User: Which surface of this rhodanese-related sulfurtransferase from Hoeflea does my nanobody cover?

Target: MYWKQTRRQFLGAAAMLMITPHPAAASGLRDVTPRDAYEALETDPSIVVLDIRTPFEFKRGHIEGAINIDFYAKDFADRIMALEPGRTYVMYCHAGGRSHALMRAFTRTDFKDVMHIPAGFSGWRRERLPYVR

Starting nanobody: EVQLQASGGGLVQPGGSLRLSCAASGITVSDYAFSWYRQAPGKQREVVATIITANWTYFQDSVEGRFTISRDMAKNTVYLQMNSLKPEDTAVYFCNAQSLESPRDEYWGQGTQVTVSS

Advisor: It covers two helical stretches, around target A77 and A105, and the neighbouring loops carrying F71 and G96. CDR2 and CDR3 make the main contacts, and numbering runs sequentially along each chain. Every structure and effect here is a model's prediction, with no binding measurements behind it.

User: The first round changes CDR3: S to L at position 99 and E to D at position 101. Both originals only graze the target's H94 to R98 stretch. Is the variant a stronger binder?

Advisor: No, it is predicted to be far weaker, with no reliable placement on the target. Such light contacts don't explain that; the loop's shape may be disturbed.

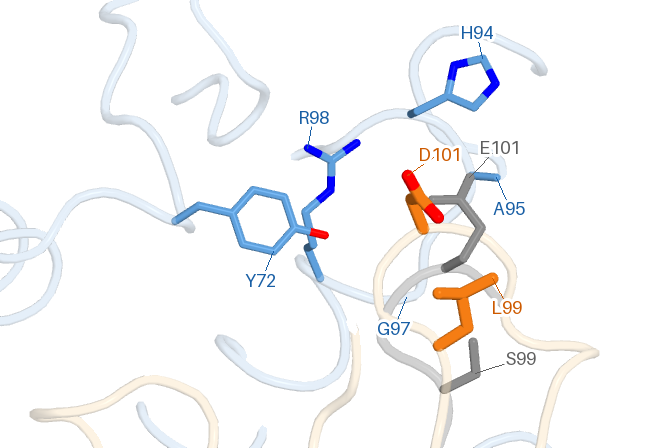
Binder positions 99 (S to L) and 101 (E to D) near target H94, A95, G97 and R98, with old side chains gray, new ones orange and target residues blue. Only one of the repeated predictions is pictured each time, with dashes for its possible hydrogen bonds; only those that persist from model to model count as bonds in the text.

User: In CDR2, T53 rests against target F71, while T57 has no lasting contact. Can T to A at positions 53 and 57 be regarded as beneficial?

Advisor: Yes, the pair is predicted to be beneficial, and becomes the incumbent. A53 still meets F71, A57 stays clear, and binder N55 now lies against target A77 and hydrogen-bonds to its backbone. Smaller side chains may let the loop settle closer, though neither substitution can be credited alone.

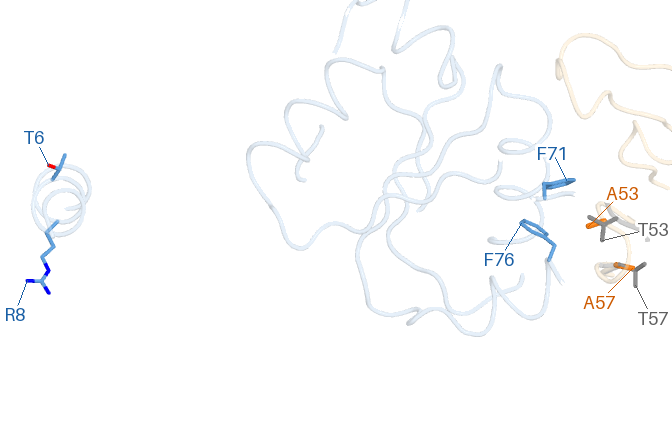
T to A at binder positions 53 and 57, with target F71 and F76.

User: N55 now hydrogen-bonds to target D78 and the backbone of K74 and A77, and CDR3's P103 touches G96. Would ordering N to R at position 55 with P to L at position 103 give me a better binder?

Advisor: No, a worse one is expected. R55 keeps the K74 bond and forms a salt bridge with D78, but loses A77. L103 adds target H100, while binder Q98 loses its bond to R104. Compact asparagine may fit better than a long charged chain, or the loop may miss proline's rigidity.

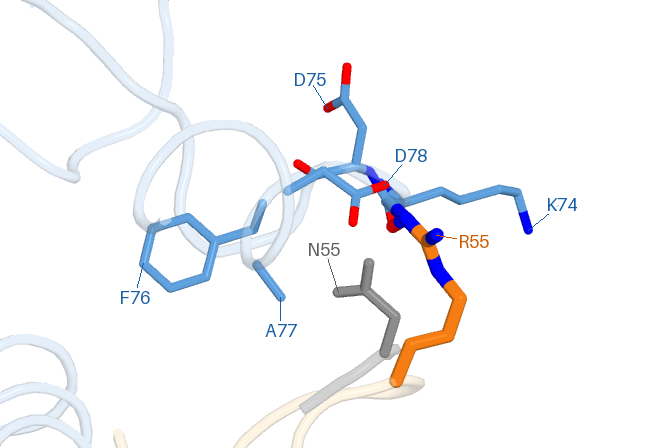
N to R at binder position 55, beside target K74, A77 and D78.

User: Does N to Y at position 55, with F to Y at position 59, strengthen or weaken the complex? F59 bonds to target R108 through its backbone.

Advisor: It weakens the modelled complex. Y59 preserves that bond, but Y55 merely leans on target K74. Losing asparagine's hydrogen bonds is the likelier cause.

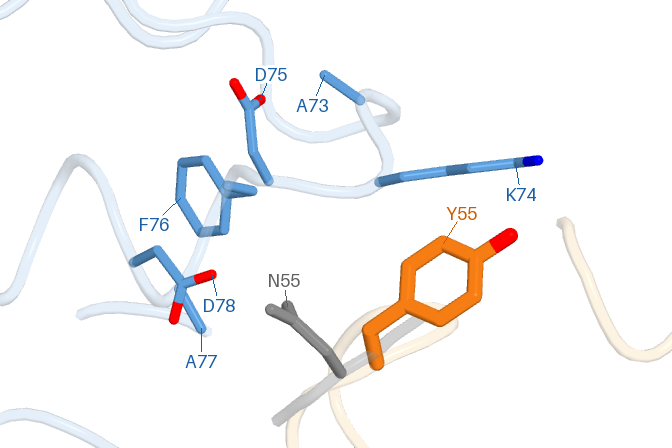
N to Y at binder position 55, beside target K74, A77 and D78.

User: CDR3's L100 nestles against target F71 and R98, pairing backbones with R98. Is F to I at position 59 plus L to I at position 100 stronger than the incumbent?

Advisor: No, far weaker in the prediction, and the nanobody shifts. I100 still touches both residues but loses the backbone bond, I59 leaves R108, and binder I52 loses F71 and A101. Isoleucine branches next to the backbone, which might hinder the pairing at 100.

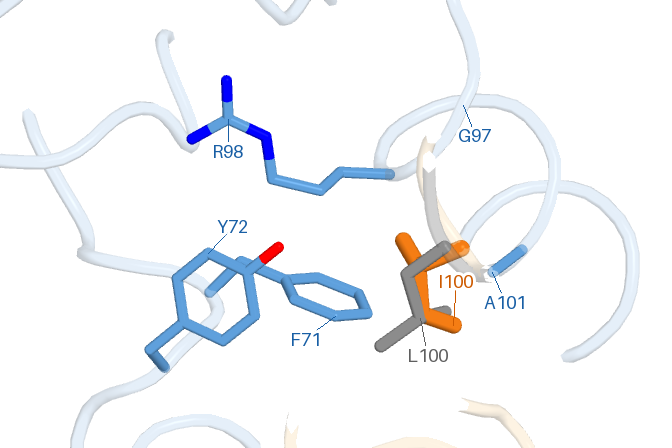
L to I at binder position 100 near target F71 and R98, with the old binder overlaid on the new pose.

User: CDR1's S35 hydrogen-bonds to target R104, and CDR3's S102 just brushes G97. Are S to Y at position 35 and S to E at position 102 beneficial together?

Advisor: Yes, they are computed to be beneficial, and the new incumbent carries both alongside A53 and A57. Y35 lies against R104, which gains a hydrogen bond from framework Y37 and loses contact with binder Y58. E102 has no persistent contact. Aromatic rings suit arginine's flat, charged end, so Y35 is a plausible but unisolated contributor.

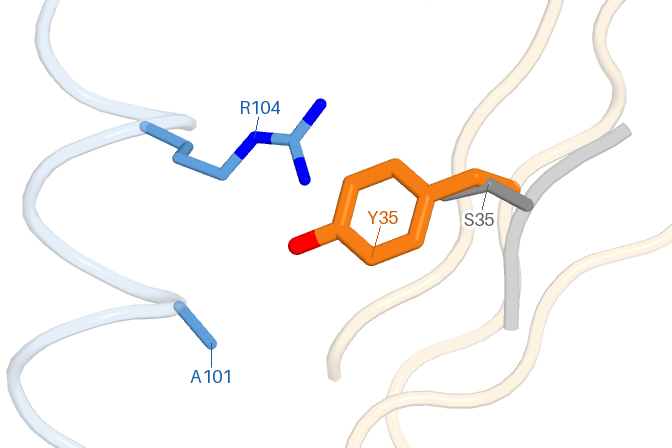
S to Y at binder position 35, with target A101 and R104.

User: CDR2's W56 fills a hydrophobic patch of target F76, A77, I80, M81, L102 and A105, and N55 bonds to A77 and D78. Should I order N to G at position 55 with W to F at position 56?

Advisor: No, expect a far worse binder. G55 hardly reaches A77, F56 misses M81, and framework D61 loses its salt bridge with target R108. Weaker polar anchoring and a less well filled patch could both contribute.

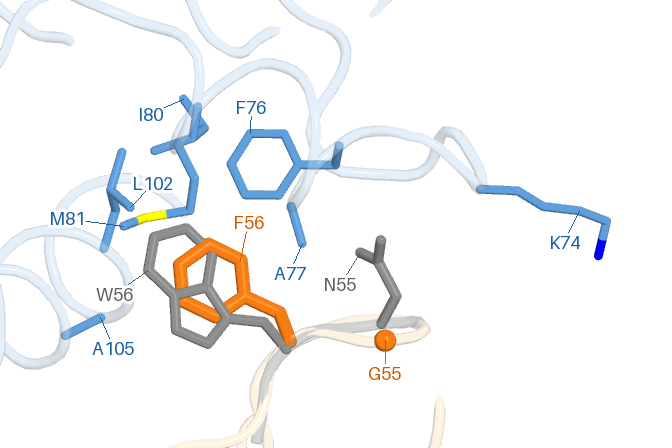
N to G at binder position 55 and W to F at position 56, near target A77, I80 and M81.

User: What does N to G at position 55 do to the complex alongside L to F at position 100? The incumbent's L100 touches target F71, Y72 and R98.

Advisor: It greatly weakens the predicted complex. F100 keeps leucine's contacts and adds A101, but G55 disengages and binder Y37 loses its R104 bond. Glycine's missing hydrogen bonds may be responsible, so phenylalanine's own effect is unclear.

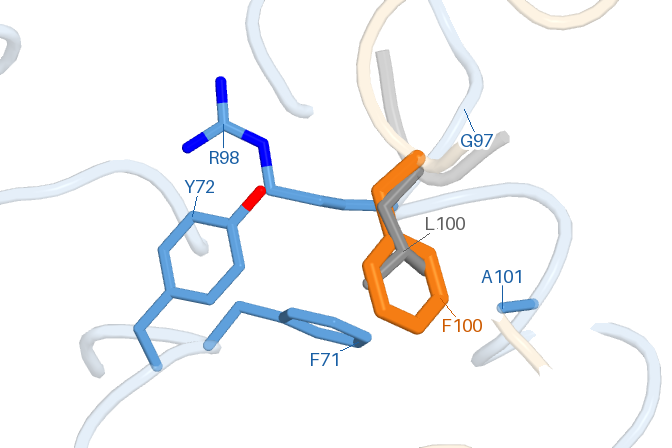
L to F at binder position 100, among target F71, Y72, R98 and A101.

User: Do W to R at position 56 and L to S at position 100, replacing the residues against target I80 and F71 respectively, make a stronger binder?

Advisor: No, a far weaker one is predicted, and no dependable binding arrangement emerges. Putting a charge into a greasy patch while trading leucine for a small polar residue probably undermines both anchors.

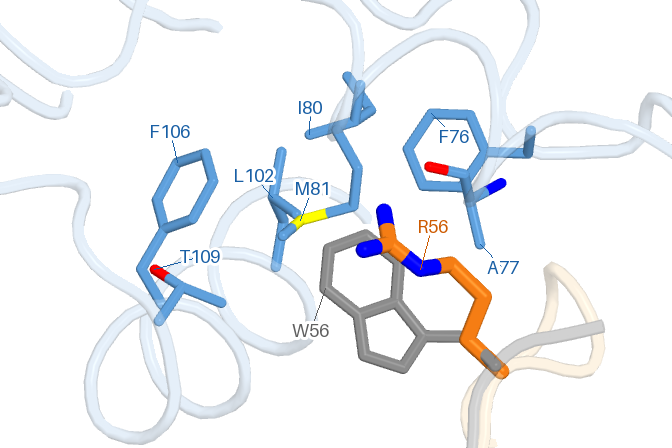
W to R at binder position 56 near target F76, I80 and L102, with the variant overlaid on the earlier pose.

User: Y35 rests on target R104, while E101 skims Y72, A95 and G97. Would Y to F at position 35 and E to V at position 101 benefit engagement?

Advisor: No, they are predicted to be highly detrimental. F35 still meets R104, V101 only skims Y72, and binder I52 loses F71. These modest contact changes leave so large a drop unexplained.

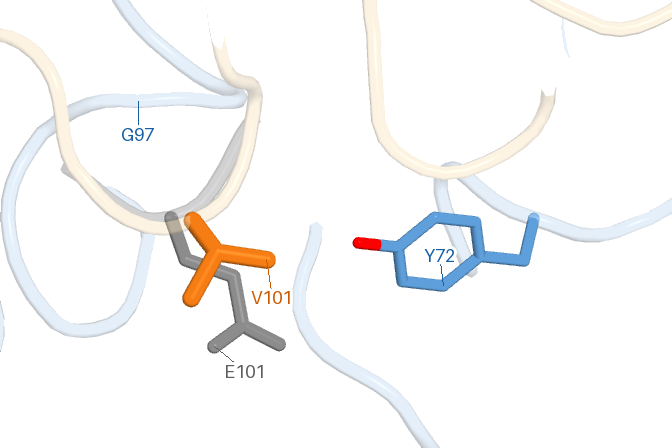
E to V at binder position 101, near target Y72 and G97.

User: Would I get a better binder by ordering Y to L at position 35 and F to M at position 59, which contact target R104 and R108 respectively?

Advisor: No, a worse one, by the prediction. Both contacts survive, but binder Y37 loses its R104 bond, I52 loses F71 and P103 loses G97. Tyrosine at 35 may help seat the surrounding interface.

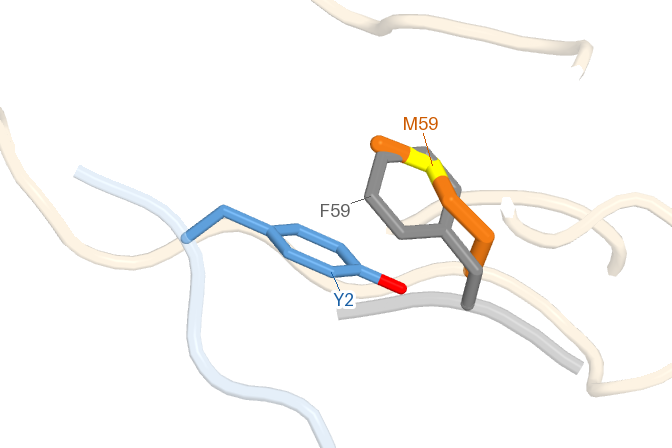
F to M at binder position 59, with target Y2.

User: CDR2's Y58 lies along target A105 and R108, and E101 sits at the edge of Y72. Does Y to K at position 58 with E to N at position 101 strengthen the complex?

Advisor: It weakens the computed complex considerably. K58 holds no contact, N101 scarcely meets Y72, and I52 again loses F71. Target R104 and R108 may repel lysine, although every variant replacing E101 so far also fares badly.

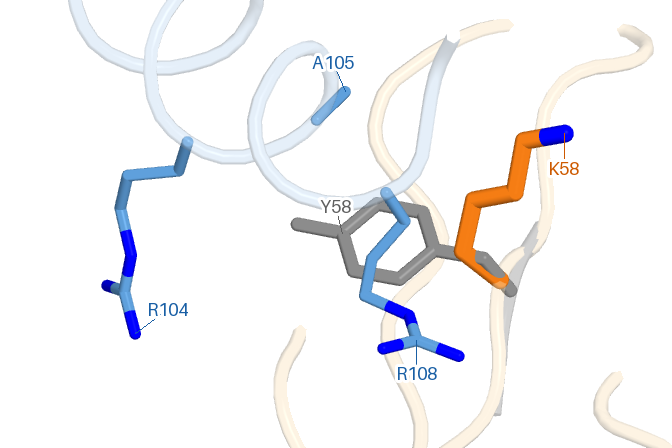
Y to K at binder position 58, near target R104, A105 and R108.

User: Is the variant with W to F at position 56 and Y to W at position 58 stronger? The originals both touch target A105, with W56 extending to M81.

Advisor: No, it is modelled as much weaker. W58 retains A105 and R108, while F56 again falls short of M81. The smaller ring at 56 is suspect, but extra bulk at 58 could also matter.

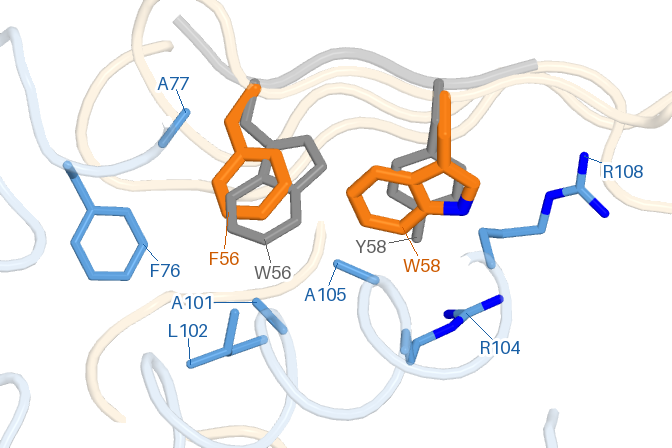
W to F at binder position 56 and Y to W at position 58, near target F76, A105 and R108.

User: Are Y to R at position 58 and S to F at position 99 beneficial? Y58 contacts target A105 and R108; S99 only grazes G97.

Advisor: No, the predicted effect is strongly detrimental. R58 abandons both partners and just brushes M81, F99 stays marginal, and binder P103 gains target H100. As with lysine, positive charge probably sits poorly beside the target's arginines.

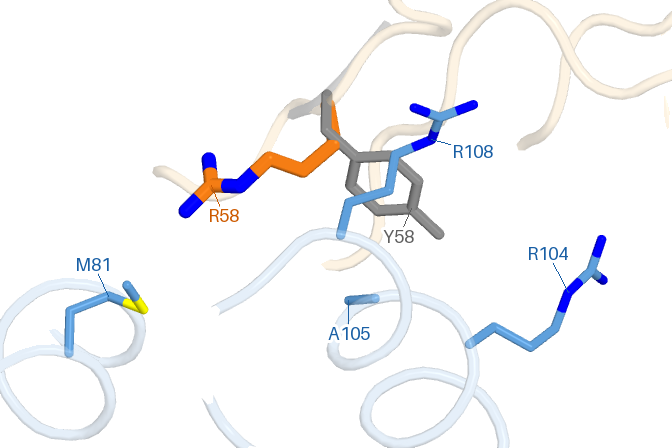
Y to R at binder position 58, with target M81, R104, A105 and R108.

User: Is W to F at position 56 with L to D at position 100 worth ordering? These positions face the target's I80 patch and F71.

Advisor: No, it is expected to bind far worse, and the model finds no convincing placement. Other F56 variants still dock, so aspartate against the target's aromatic rings is the likelier reason for that.

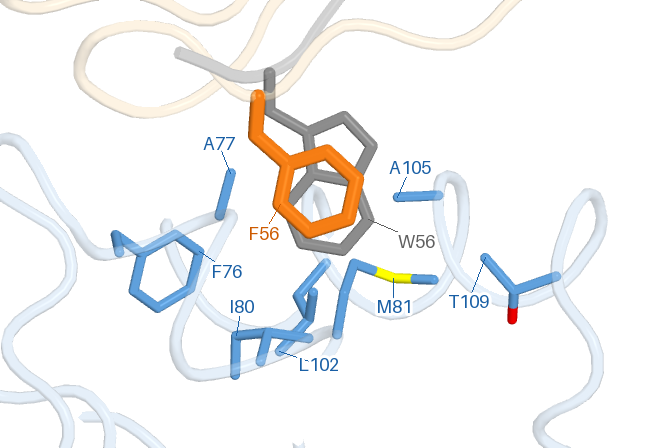
W to F at binder position 56, among target F76, I80, M81 and L102.

User: Y58 and the backbone of F59 both engage target R108. Does Y to D at position 58 with F to I at position 59 strengthen or weaken the complex?

Advisor: Neither: predicted binding is about the same, and the incumbent stays. D58 gives up A105 but forms a salt bridge with R108, I59 keeps the backbone bond, and W56 loses M81. Charge pairing may offset the lost packing. Isoleucine's apparent tolerance here also points toward I100 in the earlier shifted variant.

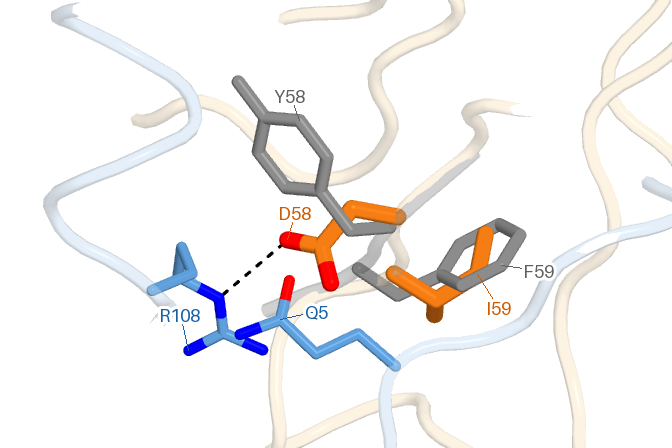
Y to D at binder position 58 and F to I at position 59, near target Q5 and R108, with the old binder overlaid on the new pose.

User: Do Y to P at position 35 and Y to F at position 58 give a stronger binder? The tyrosines touch target R104 and A105/R108 respectively.

Advisor: No, a weaker one is predicted. P35 still touches R104, and F58 keeps A105 and R108 while adding R104. The contacts don't explain the decline; proline might strain the strand at 35.

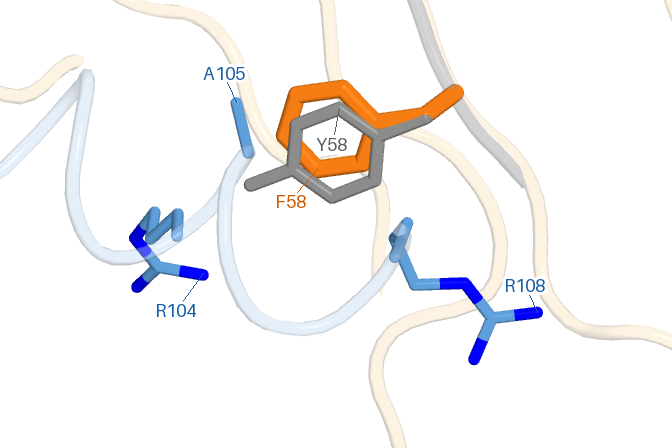
Y to F at binder position 58 near target R104, A105 and R108, with the old binder overlaid on the new pose.

User: Which design comes out best overall?

Advisor: The one carrying S to Y at position 35, T to A at positions 53 and 57, and S to E at position 102. It is predicted to bind far better than the start, with a confidently modelled interface.

Its sequence: EVQLQASGGGLVQPGGSLRLSCAASGITVSDYAFYWYRQAPGKQREVVATIIAANWAYFQDSVEGRFTISRDMAKNTVYLQMNSLKPEDTAVYFCNAQSLEEPRDEYWGQGTQVTVSS

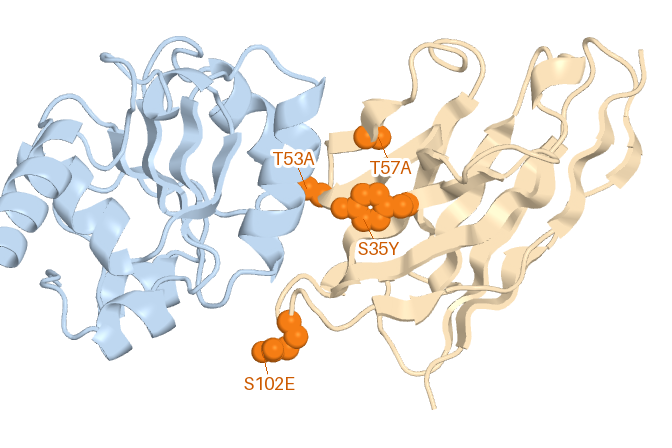
The final complex, with the target pale blue, the binder pale orange and side chains that differ from the start as orange spheres.

User: What does this target want from a binder?

Advisor: Since substitutions come in pairs, individual preferences are inferences. The predictions favor hydrophobic anchors: tryptophan at binder position 56 for the patch around target I80 and L102, and leucine at 100 against F71 and Y72, its backbone paired with R98. Binder I52 and a small A53 also meet F71, while asparagine at 55 bonds to A77 and D78.

For the target's arginines, they favor tyrosines at binder positions 35 and 37 against R104, and tyrosine or possibly aspartate at 58 beside R108. That arginine also takes a salt bridge from binder D61 and a bond from the backbone at 59, where the side chain seems less important.

They disfavor positive charge at 58, polar or smaller replacements for the anchors, and giving up N55. They also favor keeping binder S99, E101 and P103, which may hold CDR3 in shape despite their modest contacts.